The site on this target, the putative MazG catalytic core domain of an NTP pyrophosphohydrolase from Clostridium bornimense, poses a problem of mixed chemistry. Its helices expose aliphatic and aromatic side chains among many carboxylates and several lysines, so a binder has to cover greasy surface without stranding the neighbouring charges. Every structure here, and every gain, loss or tie, is computed rather than measured.

Target sequence: MDNKELVEVVDKAIEYCDKLEKAISNGAELFRSDKIADGSKLLLEILDAIQWVIDVAAGTKDLQTSKVDIEDVNEKLKLAIEAFENSDYNLLGDVLEYEVLEGTSNIKTSLQTVKKNK

The starting binder, a helical miniprotein of 76 residues and our first working design: MTREEREEKIEELFEALEELKAAADGGFDKSDLRRFREIRAAIQEIAEAGGEEPEEVVVLIYRAGKRAYDAFLRAV

Backbone model:
Amino acid sequence: MDNKELVEVVDKAIEYCDKLEKAISNGAELFRSDKIADGSKLLLEILDAIQWVIDVAAGTKDLQTSKVDIEDVNEKLKLAIEAFENSDYNLLGDVLEYEVLEGTSNIKTSLQTVKKNK
Amino acid sequence: MTREEREEKIEELFEALEELKAAADGGFDKSDLRRFREIRAAIQEIAEAGGEEPEEVVVLIYRAGKRAYDAFLRAV
């Protein structure tokens, strides 16, 4: 395993989590403000980005000293997807802000504990 | 399928995701969301097919999707 390439992936995923937290907050506000078209477009970008950081966290789990609960994060995503599918945009905004954002922050914390150069 | 062939196929799937996102003009619906999830699942399945360690699978997906990941960092 090329440790330098893995370190690059983890560092990028951490940077991604920072951007993702902002995007999630913005998306929550868009849905609560009934700006559904703008919110929907941003949600698709959020789902794509969060899937990648989830994948990184899952693949580096053995290297994390503070491990993230991936199944919990996936369940929070499922709640957001169900709210969107039911057109419950106030619920979707709440789930994004209070559930998905927390899941993203937990991923970031765990990725920051990945051992580098060990 | 070689690692290079898997990476190329995964790159094509990331291109399909970008096309899906671009085609969601005016928002996306349940059908678009299902297609998105299917493509993401295919990426993971292909990446894991070689039996490599989880860390190597992560690196493979990153290489194949780097253009899309870099675009998101710039957009936000």

## Round 1: Arg37Gln

With Arg37Gln, predicted binding holds steady. Arginine at this spot on the binder's second helix only grazes target Ile81, and glutamine does the same, so the charge seems to matter little here. The working design keeps its arginine.

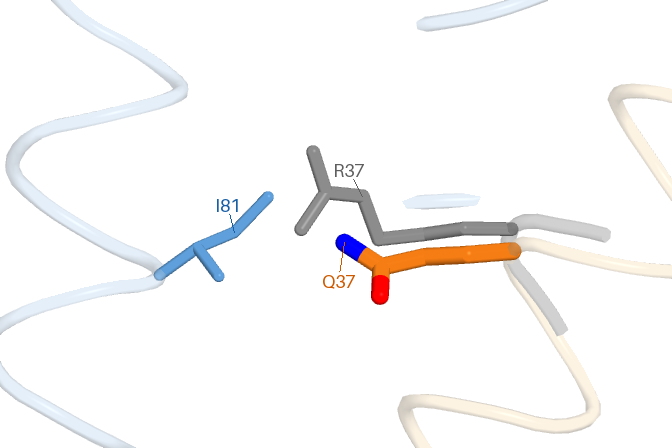
Arg37Gln beside target Ile81, with the old side chain gray, the new one orange and target residues blue. These views use one predicted model apiece and draw its polar contacts as dashes; a bond that most other predictions lack is treated as absent in the text.

## Round 2: Leu73Glu

After Leu73Glu, the predicted affinity is about the same. The leucine, late in the third helix, lies against target Glu15 and Tyr16 and makes a backbone hydrogen bond with Lys19. Glutamate touches Tyr16 and Lys19 and forms a salt bridge with target Lys12, but it also brings its charge close to Glu15. Attraction and repulsion may cancel, and the leucine stays.

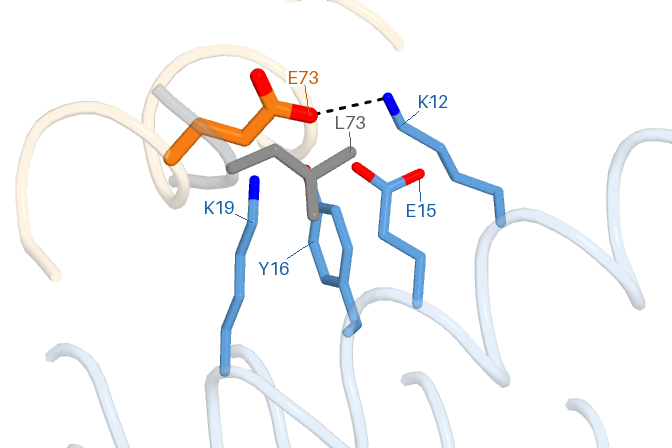
Leu73Glu with target Lys12, Glu15, Tyr16 and Lys19.

## Round 3: Phe28Leu/Tyr69Arg

The binder with Phe28Leu/Tyr69Arg is predicted to outbind the working design. In the loop after the first helix, Leu28 keeps the phenylalanine's contacts with target Ser40, Leu44 and Phe84 but gives up Leu43. On the third helix, Arg69 lies against target Tyr16 and Trp52 as the tyrosine did, and retains the backbone hydrogen bond with Tyr16.

Elsewhere, binder Asp25 now meets target Lys41, binder Val58 meets Val9, and binder Leu73 settles against Lys19. Arginine plausibly suits aromatic rings in acidic surroundings, but neither edit is tested alone, so neither can take the credit. Both go forward.

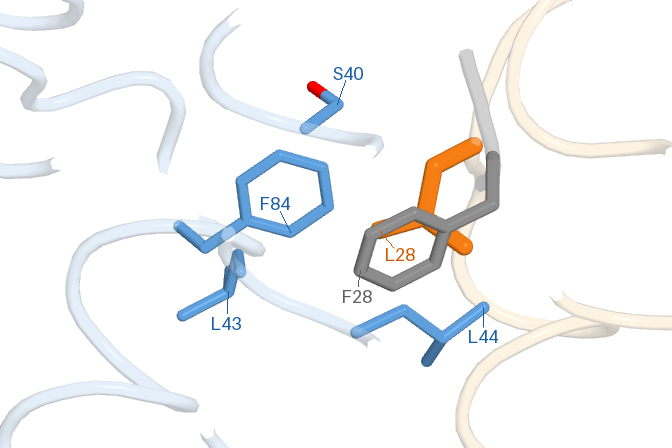
Phe28Leu with target Ser40, Leu43, Leu44 and Phe84.

## Round 4: Leu20Ala

Leu20Ala weakens predicted binding. Binder Leu20, on the first helix, only brushes target Leu44, and alanine makes no lasting contact. A distant salt bridge between binder Lys66 and target Glu8 also disappears. So light a touch hardly explains the loss, and the leucine may instead help brace the binder's helices. It is retained.

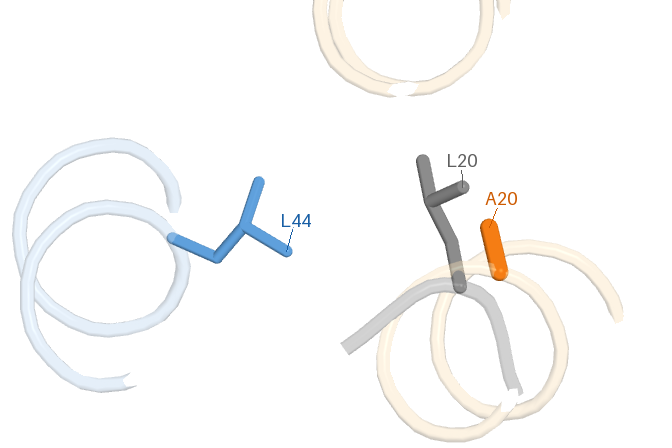
Leu20Ala near target Leu44.

## Round 5: Lys30Asp

After Lys30Asp, the computed affinity is lower. The lysine, at the start of the second helix, rests against target Glu85. Aspartate puts a negative charge beside that carboxylate, and binder Leu33 loses its own contact with Glu85. Repulsion is the likely cause, and Lys30 stays.

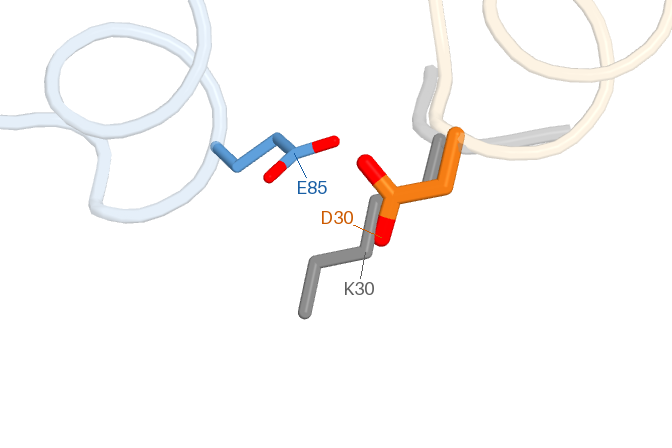
Lys30Asp beside target Glu85.

## Round 6: Arg40Trp

The Arg40Trp binder is predicted to outperform the working design. The arginine, midway along the second helix, forms salt bridges with target Asp48 and Asp55 and leans on Gln51. Tryptophan gives up both bridges, but it hydrogen-bonds to Asp48, keeps Gln51 and reaches target Trp52.

Around it, binder Gln44 gains a hydrogen bond to target Asp55, binder Arg69 gains one to Tyr16, and binder Asp70 pairs with Lys12. An indole can bury nonpolar surface while donating a hydrogen bond, which may be worth more than ion pairs competing with water. Trp40 joins the working design.

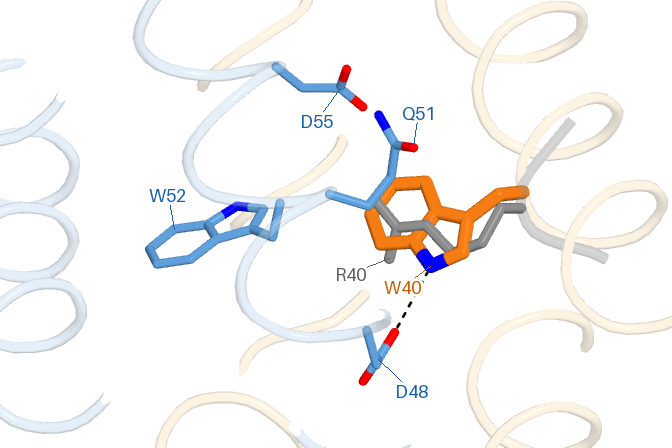
Arg40Trp with target Asp48, Gln51, Trp52 and Asp55.

## Round 7: Glu48Arg

Glu48Arg leaves predicted binding about where it was. Neither side chain at this position on the binder's second helix makes a steady contact with the target, which probably explains why reversing the charge does so little. The glutamate remains.

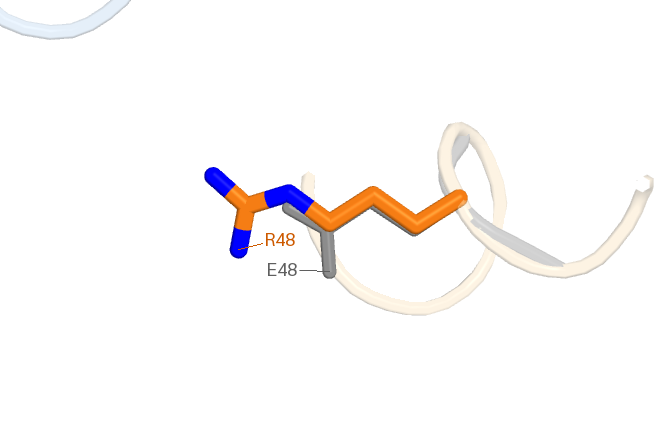
Glu48Arg, with no target residue close enough to draw.

## Round 8: Arg63Leu

After Arg63Leu, the modelled affinity is essentially unchanged. The arginine on the third helix forms a salt bridge with target Glu5, whereas leucine merely skims that residue. The ion pair appears to contribute little, perhaps because water solvates both charges well. The edit is not taken up.

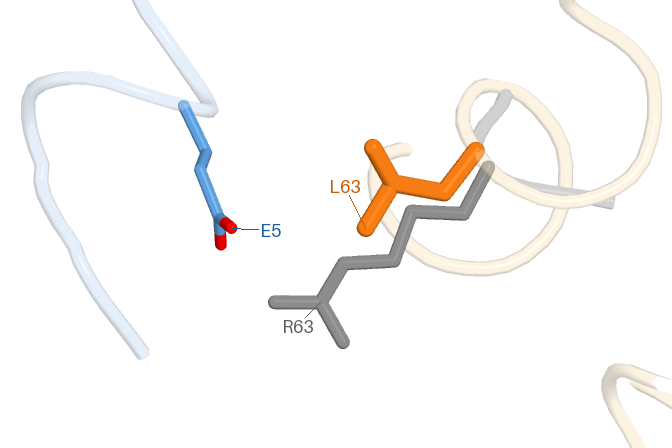
Arg63Leu beside target Glu5.

## Round 9: Ile61Ser

The binder with Ile61Ser is predicted to underperform the working design. This third-helix isoleucine lightly touches target Trp52 and Asp55, and serine holds on to neither. As at binder position 20, the contact looks too slight to explain the cost. A small polar residue may leave a gap in the packing behind the interface, and Ile61 is kept.

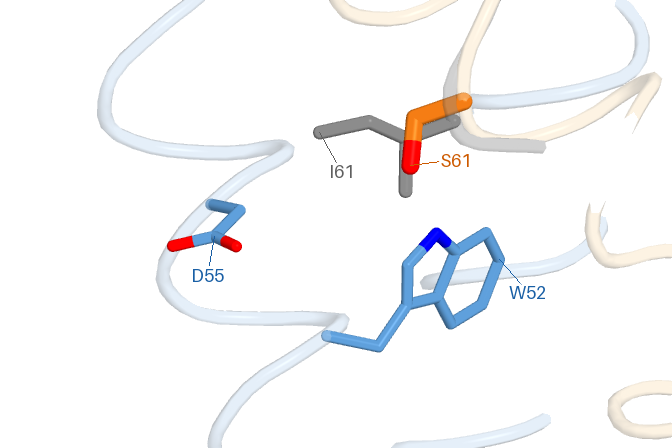
Ile61Ser near target Trp52 and Asp55.

## Round 10: Trp40His

With Trp40His, predicted binding deteriorates. Histidine preserves the hydrogen bond to target Asp48 and the contact with Gln51, but the smaller ring no longer reaches Trp52. Binder Gln44 loses its bond to target Asp55, and binder Arg69 loses a hydrogen bond to Tyr16 and a salt bridge with Asp48.

Arginine and histidine both engage Asp48, yet both miss Trp52 and fall short of tryptophan. That suggests the broad ring is what counts, and Trp40 stays.

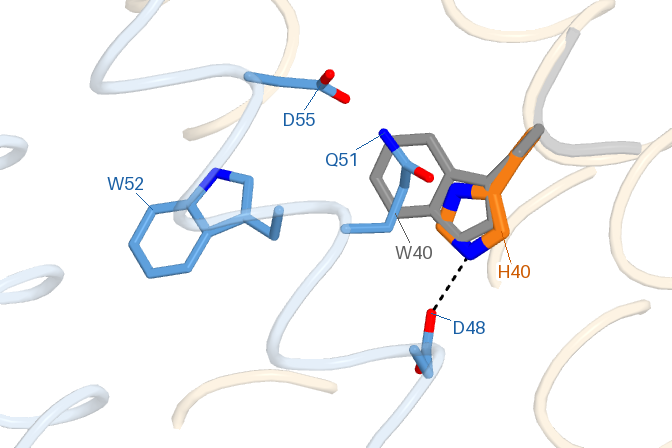
Trp40His with target Asp48, Gln51, Trp52 and Asp55.

## Round 11: Lys66Gly

After Lys66Gly, the expected affinity is about the same. Glycine removes the third helix's salt bridge with target Glu8, and binder Arg69 again loses a hydrogen bond to Tyr16 and its bridge with Asp48. Meanwhile binder Phe72 gains target Lys19, and binder Val76 gains Ala23. Either the new packing compensates or those polar links are worth little. The working design keeps Lys66.

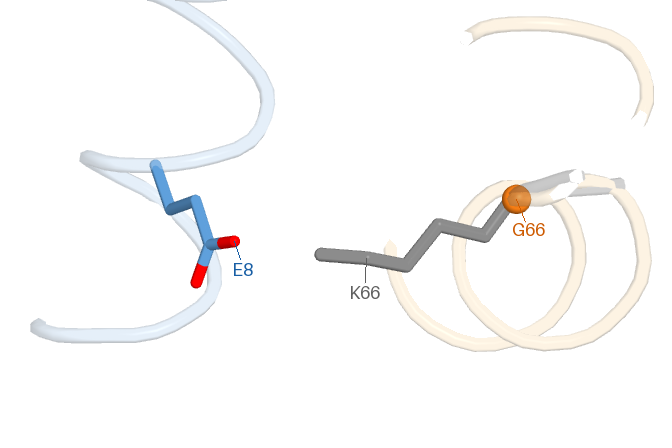
Lys66Gly near target Glu8.

## Round 12: Phe36Asp

The Phe36Asp binder is predicted to fall far below the working design. The phenylalanine, on the second helix, covers target Leu44, Leu47 and Asp48. With aspartate, the complex cannot be modelled reliably, so there are no new contacts to read. Presumably the edit both strips the cover from the leucines and sets a carboxylate against Asp48. Phe36 is retained.

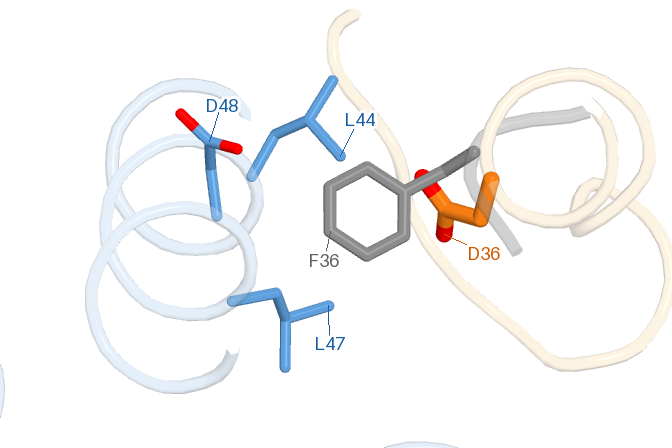
Phe36Asp, laid onto the earlier design's pose, with target Leu44, Leu47 and Asp48.

## Round 13: Ala71His

Ala71His improves predicted binding. Neither residue at this third-helix position is in sustained contact with the target. Binder Phe72 gains target Lys19 and binder Val76 gains Glu45, while binder Arg69 loses a hydrogen bond to Tyr16 and its bridge with Asp48. The end of the helix may sit differently, but Lys66Gly makes similar trades for no benefit, so the contacts do not really explain the gain. His71 is carried forward.

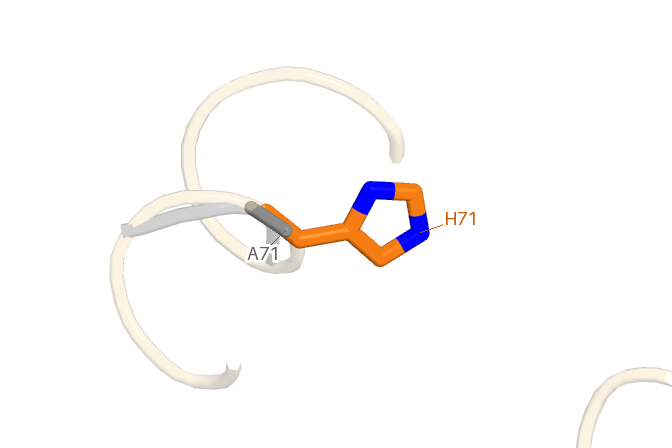
Ala71His, with no target residue near enough to show.

## Round 14: Val58Ser

After Val58Ser, the predicted affinity is much the same. The valine, early in the third helix, nestles against target Val9, Val56 and Gly59. Serine only brushes these and Asp55, and binder Val59 loses target Leu6. This patch apparently tolerates looser packing, though the working design keeps the valine.

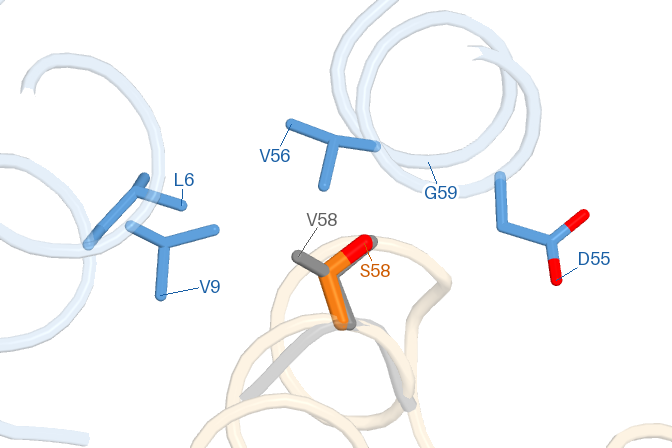
Val58Ser with target Leu6, Val9, Asp55, Val56 and Gly59.

## Round 15: Val59Tyr

The binder with Val59Tyr is predicted to match the working design, more or less. Valine contacts target Glu5 and Leu6, while tyrosine keeps Glu5 and trades Leu6 for Met1. Binder Glu55 also loses Leu6, and binder Arg63 loses its salt bridge with Glu5. The larger ring seems to rearrange this edge without improving it, and it is not adopted.

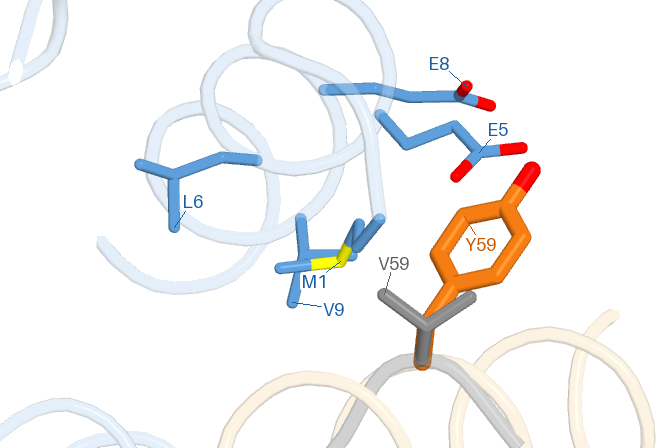
Val59Tyr with target Met1, Glu5, Leu6, Glu8 and Val9.

## Round 16: Ala22Lys

With Ala22Lys, predicted binding stays roughly level. Neither alanine nor lysine at this first-helix position engages the target persistently, so the added charge probably just sits in solvent. Ala22 remains.

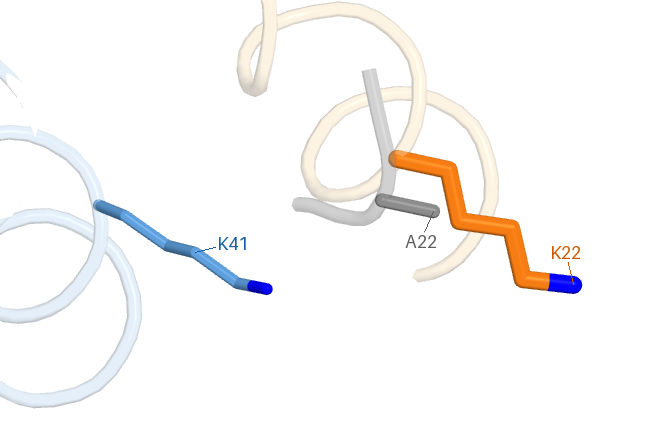
Ala22Lys near target Lys41.

## What the target wants

The best design comes from round 13 and carries Phe28Leu/Arg40Trp/Tyr69Arg/Ala71His. It has a confidently modelled interface and is predicted to bind far better than the starting binder.

Final sequence: MTREEREEKIEELFEALEELKAAADGGLDKSDLRRFREIWAAIQEIAEAGGEEPEEVVVLIYRAGKRARDHFLRAV

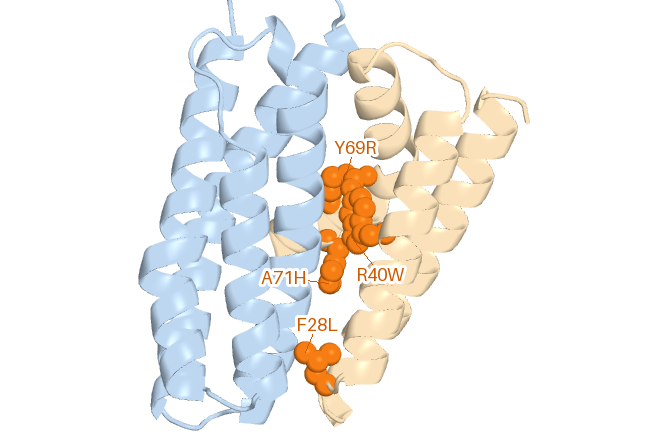
The final complex, with the target pale blue, the binder pale orange and the side chains that differ from the start as orange spheres.

The predictions favor large rings on the binder's second helix: Phe36 over target Leu44 and Leu47, and Trp40 reaching target Trp52 while hydrogen-bonding to Asp48. They favor Leu28 and Arg69 as a pair, the leucine against target Ser40 and Phe84 and the arginine against Tyr16 and Trp52. They also prefer hydrophobic bulk at binder positions 20 and 61, and histidine at 71, although these residues make little or no direct contact.

Binder Lys21, bridging target Glu45 and Asp48, and the rings of binder Tyr62 and Phe72 also form much of the modelled interface, but no round tests them. The salt bridges from binder positions 63 and 66 each look dispensable, and the substitutions at 22, 37, 48, 58, 59 and 73 make little predicted difference.

The predictions argue against shrinking binder Trp40, Leu20 or Ile61, and against an acid at binder position 30, beside target Glu85. Above all, they argue against a carboxylate in place of Phe36.